Target: manganese transport regulator, with the sequence MEFSNAALRYLVAVYELSDGGSAVRSVDIARMMEVSPASVVHMMGVLSQGGFVRKRRYGQVQLTGEGIRTANRLYTKAALLEAFFLQELGVDDQIARRDAVSCLFALSEESIEHICCRALQKEAREPIILQASGA

Starting nanobody, numbered sequentially along the chain: QVQLVESGGGVVQPGRSLRLSCAASGFTVSNYLMGWYRQAPGKQRELVAYIFPGESTTRYADSVKGRFTISRDNSKNTMYLQMNSLKPEDTAVYYCARWDDDDPGKLYWGQGTQVTVSS

Backbone model:
């Protein structure tokens, strides 16, 4: 089965809830994504068959090493798209996040990469207030 | 705490090579989007190269493509920039940076290392 954008959206949700790979409950995924528990159980099966998650006790799921790496890349790209919407387009915070996630799964890989490059170049001009230390 | 320390800069003749290092502490380099930026006198800081977390794609500015290579050594928690065929226009302060994927507007910067290519 080729992975759908829906399956990848679930993978990112598991990644966010796991906070570094801890096991998460299916009910928490359902709450976060505003979907039925049955839909979560089905999709965790798809992700498990693909090698991105494994089932744990008490209705929990946990990311595999490949699951963490894949989710981390997707999460990073979503955050860069969000930065593009905030910084280049001036979109409101809530809209920027929603649109970033939608675009991540709608745009070609080439387009996403160009947007990421623009966001990274733009953020170089945003100073971070840090205490200076001598070289 | 997050800390980045660049090294390897210097004065070289055109056509020569340098290798920059960025030693990281407070985080694992392979888990984050990282890159090299440079700032020439009187110019804005510009992106030179970047690498996504994991075994991710590397990308380069057009001006350095084919000449520069970004890499990392996870055992030393260090990112590198190999700079070949250096030109006078590569003269700049070079910074390594880590992007914070939980805060879209935040980058962590090193102190910078000077590269001067003089003819």
């Amino acid at each position: 089965m080729e992975f759908s954008n829906a399956a990848l959206r679930y993978l990112v949700a598991v990644y966010e809830l796991s906070d570094g790979g801890s096991a998460v409950r299916s009910v928490d995924i359902a709450r976060m994504m505003e979907v039925s528990p049955a839909s979560v159980v089905h999709m965790m099966g798809v992700l498990s068959q693909g090698g991105f998650v494994r089932k744990r006790r008490y209705g929990q799921v946990q990311l595999t090493g490949e699951g963490i790496r894949t989710a981390n890349r997707l999460y990073t790209k979503a955050a860069l798209l969000e930065a593009f919407f905030l910084q280049e387009l001036g979109v409101d915070d809530q809209i920027a996040r929603r649109d970033a996630v939608s675009c991540l799964f709608a745009l070609s890989e080439e387009s996403i990469e160009h947007i990421c490059c623009r966001a990274l170049q733009k953020e170089a001009r945003e100073p971070i207030i840090l205490q200076a230390s001598g070289a | 705490q997050v800390q980045l320390v660049e090294s390897g800069g210097g004065v070289v003749q055109p056509g020569r090579s340098l290798r920059l290092s960025c030693a990281a502490s407070g985080f694992t380099v392979s888990n984050y989007l990282m890159g090299w930026y440079r700032q020439a006198p009187g110019k804005q800081r510009e992106l030179v190269a970047y690498i996504f977390p994991g075994e991710s794609t590397t990308r380069y500015a057009d001006s350095v493509k084919g000449r520069f290579t970004i890499s990392r050594d996870n055992s030393k928690n260090t990112m590198y920039l190999q700079m070949n065929s250096l030109k006078p226009e590569d003269t700049a302060v070079y910074y390594c940076a880590r992007w914070d994927d939980d805060d879209p507007g935040k980058l962590y910067w090193g102190q910078g290392t000077q590269v001067t290519v003089s003819s």

All structures and outcomes here are computed predictions, plausible but not checked by measurement.

Should Tyr50→Arg/Phe52→Val be adopted, the target is expected to be held far more weakly than by the starting design. In the binder's CDR2, Tyr50 rests on target Leu120, and Phe52 covers target Thr76, Lys77 and Leu80. The mutant has no reliable placement, perhaps because it brings a charge and a smaller side chain to a largely nonpolar patch.

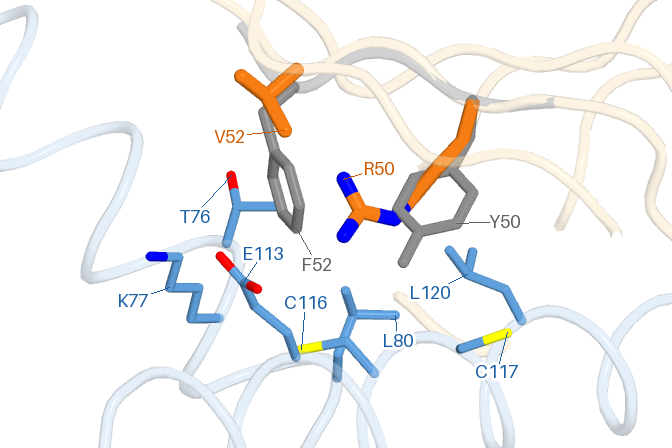
Tyr50→Arg/Phe52→Val overlaid on the starting pose near target Thr76, Leu80 and Leu120, with old side chains gray, new ones orange and target residues blue. Each close-up shows one of several predicted models, with close polar atoms joined by dashes; the description keeps to bonds found in a majority of the models.

Phe52→Gly/Ser56→Leu on the binder sends predicted binding far below that of the current lead, still the starting design. Glycine removes the ring covering target Thr76, Lys77 and Leu80, while binder Ser56 only grazes target Arg73. The missing ring is the likelier cause, though no dependable pose confirms this.

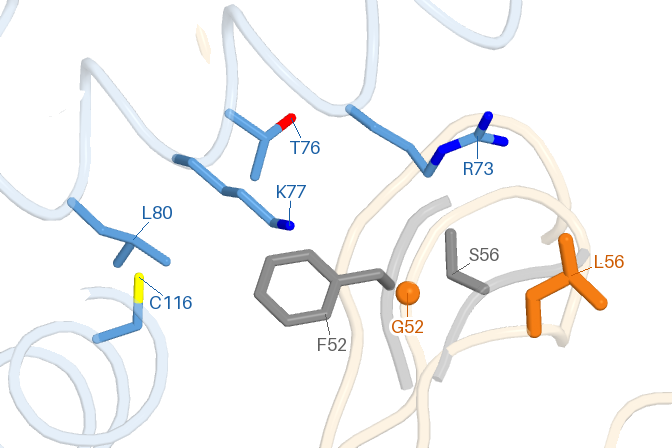
Phe52→Gly/Ser56→Leu overlaid on the starting pose beside target Arg73, Thr76, Lys77 and Leu80.

Compared with the current lead, the binder carrying Ser56→Gln/Lys106→Trp shows a large loss of predicted affinity. The original residues merely brush target Arg73 and Glu123, respectively, and the mutant's placement is uncertain, so contacts do not explain the loss.

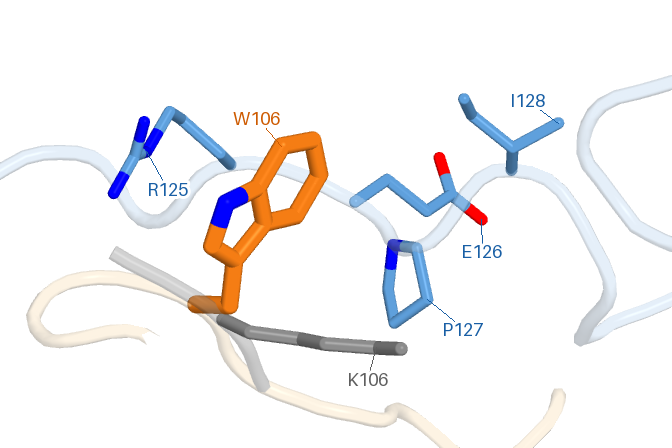
Lys106→Trp beside target Arg125, Glu126, Pro127 and Ile128.

In this model, Pro53→Asn/Lys106→Val appears to leave the binder worse at binding the target. Binder Pro53 sits against target Asn72 and Thr76, and its rigid ring may also shape CDR2. Asparagine could lose both benefits, but the pose is unresolved and the valine may contribute.

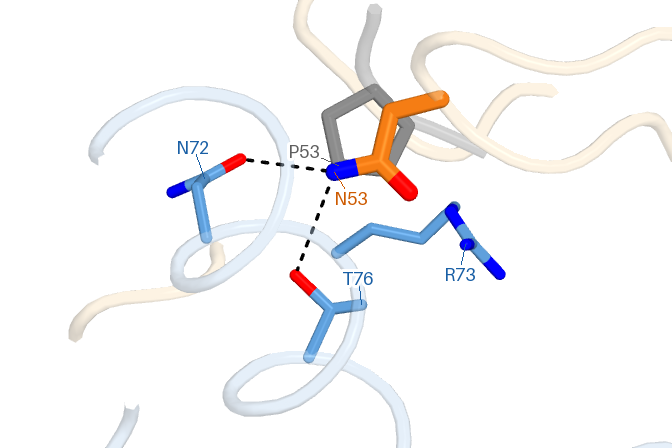
Pro53→Asn beside target Asn72, Arg73 and Thr76.

Under Trp99→Phe/Lys106→Phe, predicted affinity goes down. Trp99 in the binder's CDR3 lies against target Ala79, Leu80 and Leu120 and hydrogen-bonds to target Glu123. Phenylalanine is smaller and lacks the ring NH, a plausible cost, although the mutant has no settled pose and changes two positions.

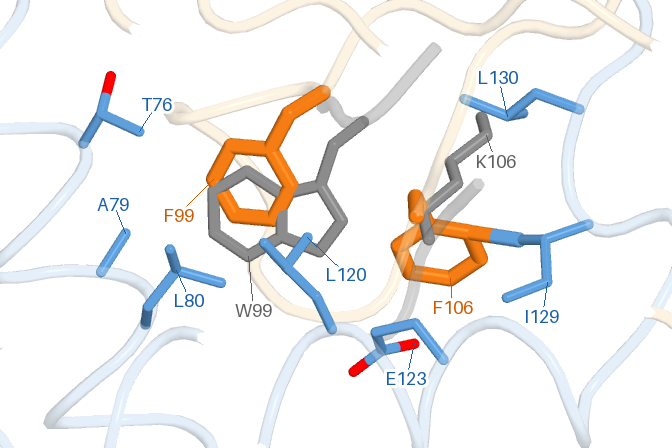
Trp99→Phe/Lys106→Phe with target Ala79, Leu80, Leu120 and Glu123.

Should Phe52→Ile/Leu107→Phe be adopted, the target is predicted to be held far more tightly. Binder Ile52 keeps only target Thr76 of the ring's former partners. In CDR3, however, Phe107 reaches target Leu120 and Ala124 as well as Glu123, the leucine's sole partner, and binder Gln44 gains contact with target Arg125. The broader nonpolar coverage at 107 may drive the gain, though neither mutation is tested alone. This mutant becomes the current lead.

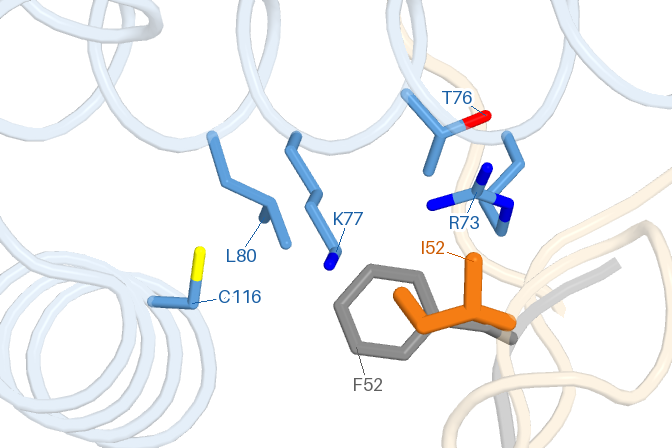
Phe52→Ile beside target Thr76, Lys77 and Leu80.

With Thr57→Lys/Trp99→Tyr on the binder, modelled binding is sharply down against the current lead. Binder Thr57 has no lasting contact, whereas Trp99 spans target Ala79, Leu80, Leu120 and Glu123. The mutant cannot be placed reliably. Tyrosine can donate a hydrogen bond but may not match tryptophan's breadth, and the added lysine could also hurt.

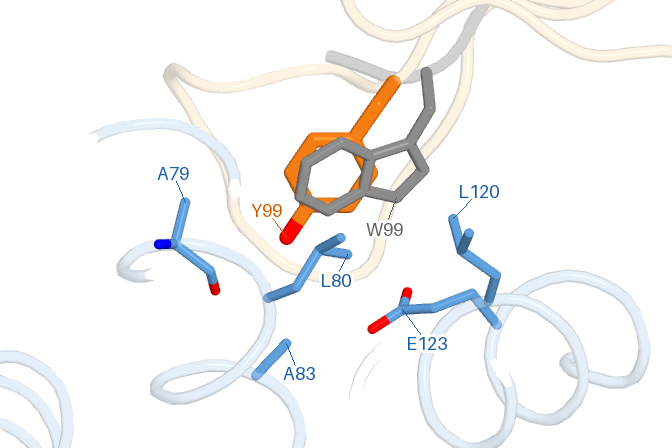
Trp99→Tyr among target Ala79, Leu80, Leu120 and Glu123.

Relative to the current lead, the binder carrying Ser56→Asp/Phe107→Leu shows a loss of computed affinity. Binder position 56 makes no stable contact with either side chain. Leu107 keeps target Glu123 but gives up Leu120 and Ala124, which probably outweighs a new salt bridge from binder Glu55 to target Arg73.

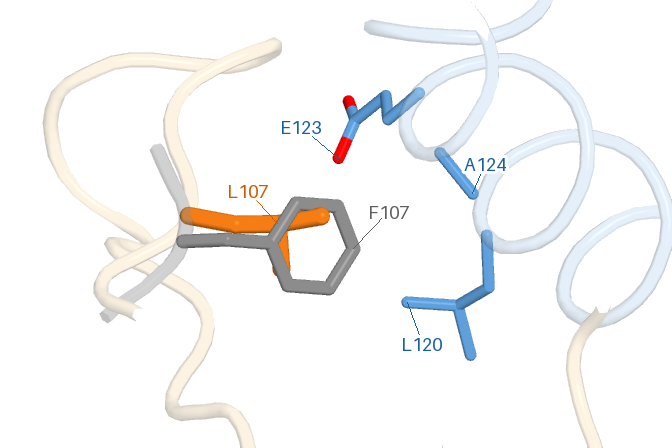
Phe107→Leu beside target Leu120, Glu123 and Ala124.

In this model, Ile52→Asp/Thr57→Lys appears to make binding much worse. Aspartate puts a charge where binder Ile52 meets target Thr76, and lysine replaces a threonine with no regular partner. No trustworthy pose emerges, but the cost of partly burying a carboxylate is a reasonable suspect.

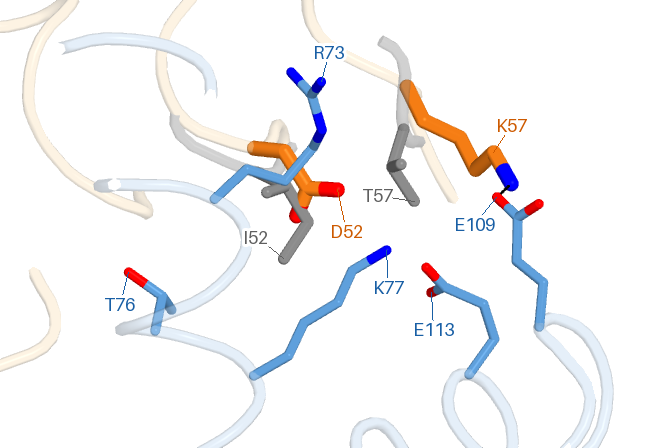
Ile52→Asp/Thr57→Lys near target Thr76, Lys77, Glu109 and Glu113.

Under Arg59→Asp/Gly105→Lys, expected affinity falls steeply. Binder Arg59 forms a salt bridge with target Glu113, whereas aspartate, shorter and negative like the glutamate, finds no partner. Binder Lys105 only skims target Gln87 and Glu123, adding little to glycine's faint contact. Binder Trp99 also loses its hydrogen bond and packing with target Glu123. These losses seem to exceed the benefit of a new bridge from binder Glu55 to target Arg73.

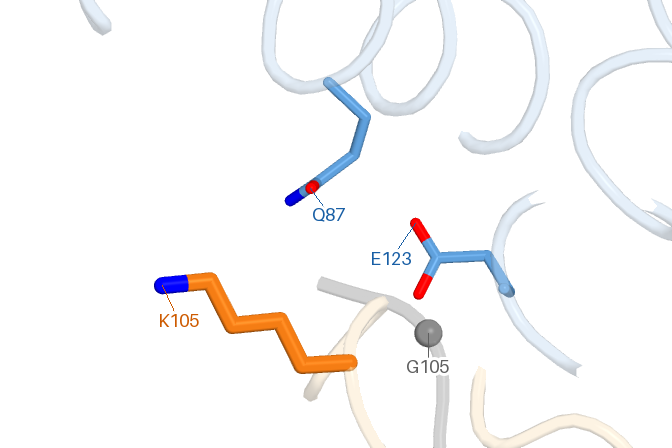
Gly105→Lys beside target Gln87 and Glu123.

Compared with the current lead, the binder carrying Asn31→Ser/Lys106→Tyr shows a large drop in predicted affinity. Asn31 in the binder's CDR1 makes a backbone hydrogen bond to target Asn72, which Ser31 scarcely reaches. Since serine has the same backbone, the loop may have shifted. Binder position 106 trades a glancing contact with target Glu123 for one with Ile128.

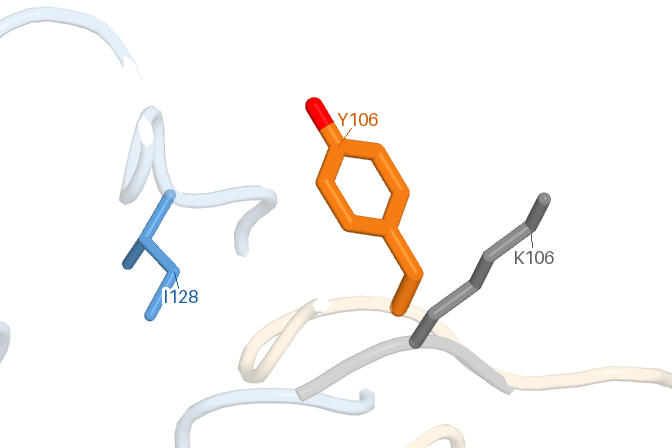
Lys106→Tyr beside target Ile128.

In this model, Thr57→Tyr/Phe107→Leu appears to leave a far poorer binder. It removes the ring lying on target Leu120, Glu123 and Ala124 and adds bulk at binder position 57. The earlier mutant with Leu107 loses less, so Tyr57 may add a penalty, though there is no credible pose to show how.

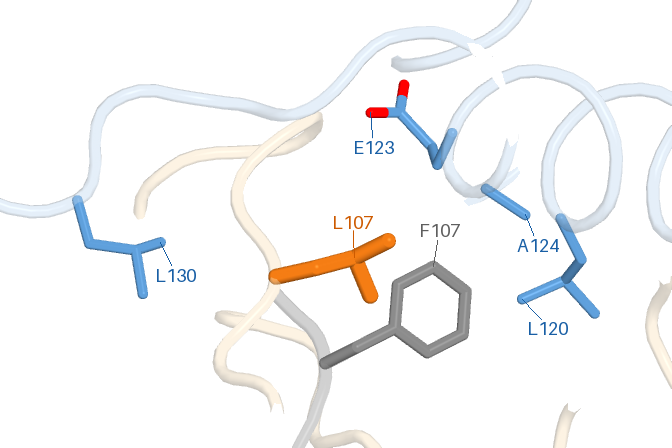
Phe107→Leu with target Leu120, Glu123, Ala124 and Leu130.

Under Leu33→Gly/Gly105→Leu, computed affinity drops heavily. Leu33 in the binder's CDR1 touches target Thr76, Leu80 and Leu120, so glycine probably leaves a central cavity. Leucine at 105 may also strain CDR3 where it passes target Glu123. The mutant's binding position remains uncertain.

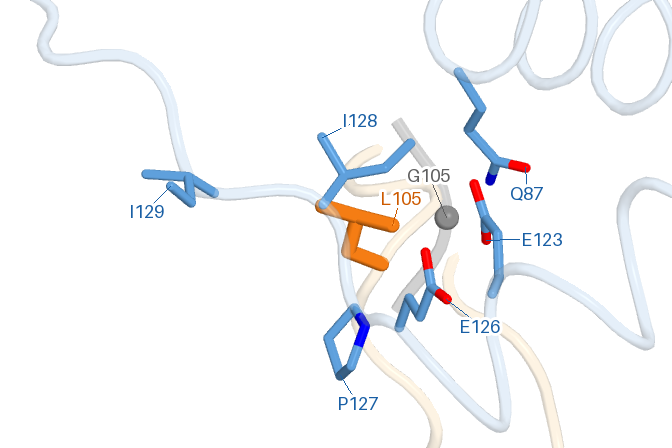
Gly105→Leu overlaid on the current lead's pose near target Gln87, Glu123 and Ile128.

Pro53→Tyr/Ser56→Glu on the binder takes predicted binding far below the current lead. Proline fits closely against target Asn72 and Thr76, while the larger tyrosine only brushes them and Arg73. Binder Glu56 finds no steady partner, and binder Asn31 loses its hydrogen bond to target Asn72, suggesting that this edge of the interface loosens.

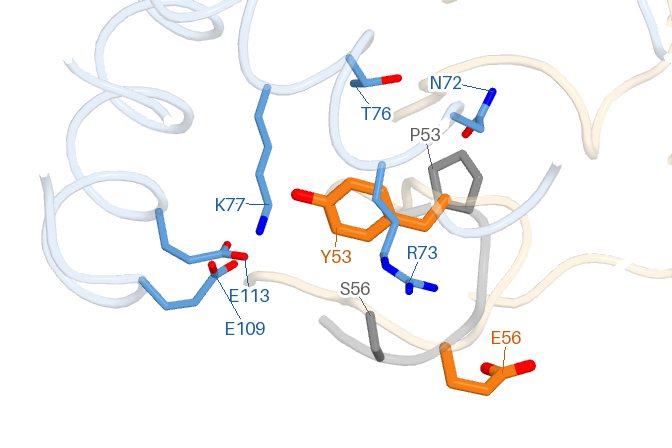
Pro53→Tyr/Ser56→Glu near target Asn72, Arg73, Thr76 and Lys77.

Relative to the current lead, the binder carrying Asp101→Pro/Asp103→Glu shows a gain in predicted affinity. In CDR3, Asp101 only grazes target Tyr75 and Ala79, whereas Pro101 settles against Tyr75. Binder position 103 has no lasting contact before or after. Proline's nonpolar ring plausibly suits the tyrosine and steadies the loop, although its effect is not isolated. The gain comes despite binder Arg59 approaching the similarly charged target Lys77. Both mutations join the current lead.

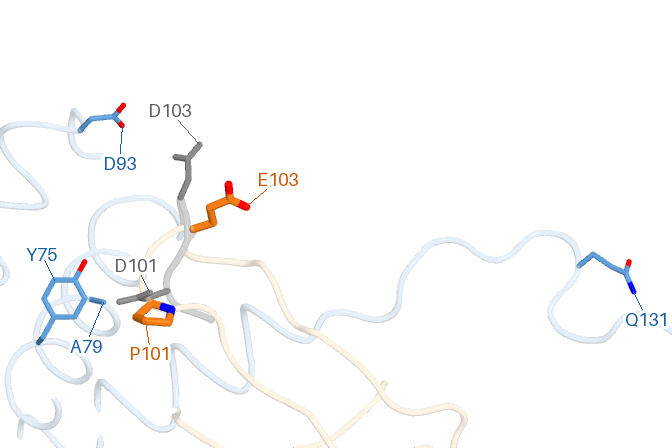
Asp101→Pro/Asp103→Glu near target Tyr75 and Ala79.

Should Ile52→Pro/Phe107→Tyr be adopted, the target is expected to be held much more weakly. Binder Ile52, which now touches target Thr76 and Lys77, gives way to a proline that holds neither. Binder Tyr107 still lies on target Leu120 and Glu123 and adds a hydrogen bond to the Leu120 backbone, but loses Ala124. Binder Leu33, Arg45 and Glu55 also lose their respective contacts with target Leu80, Gln121 and Lys77, suggesting a wider shift.

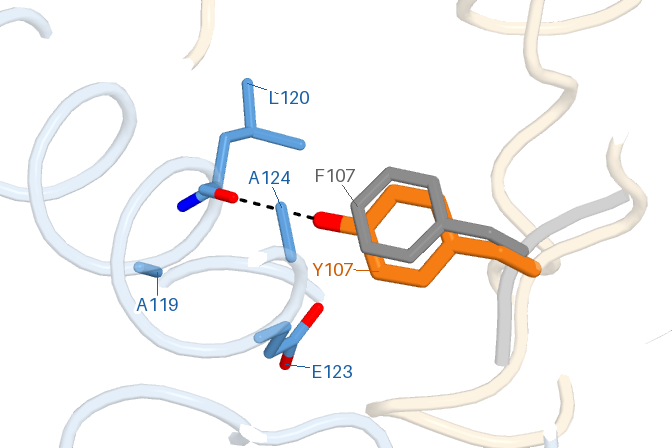
Phe107→Tyr beside target Ala119, Leu120, Glu123 and Ala124.

The best design overall carries Phe52→Ile/Asp101→Pro/Asp103→Glu/Leu107→Phe. Its interface is modelled with confidence, and it is predicted to bind far better than the starting design.

Its sequence is: QVQLVESGGGVVQPGRSLRLSCAASGFTVSNYLMGWYRQAPGKQRELVAYIIPGESTTRYADSVKGRFTISRDNSKNTMYLQMNSLKPEDTAVYYCARWDPDEPGKFYWGQGTQVTVSS

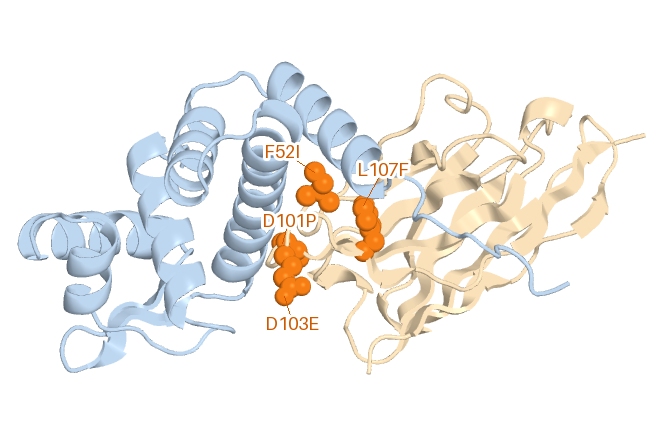
The final complex, with the target pale blue, the binder pale orange and side chains that differ from the start as orange spheres.

The predictions favor a binder that covers target Thr76, Leu80 and Leu120 with nonpolar and aromatic side chains, here Leu33, Tyr50, Ile52 and Trp99. Binder Phe107 and Trp109 extend that cover to target Ala124, while compact prolines at 53 and 101 fit against target Asn72 and Tyr75, respectively.

Around this core, the favored design keeps a positive Arg59 facing target Glu109 and Glu113, and a negative Glu55 facing target Lys77. Hydrogen bonds link binder Asn31 to target Asn72, Asp102 to Tyr75, and Gly105 to Glu123. The framework contributes too, bonding through Tyr37 to the backbone of target Leu120 and through the Arg45 and Leu47 backbones to target Gln121.

The predictions disfavor glycine at binder position 33, glycine, aspartate or proline at 52, replacing Pro53, smaller rings at 99, and charge reversal at 59. Every mutant altering 56, 57, 105 or 106 also fares worse, despite the sparse contacts there. Because all mutations come in pairs, these preferences at single positions remain inferences.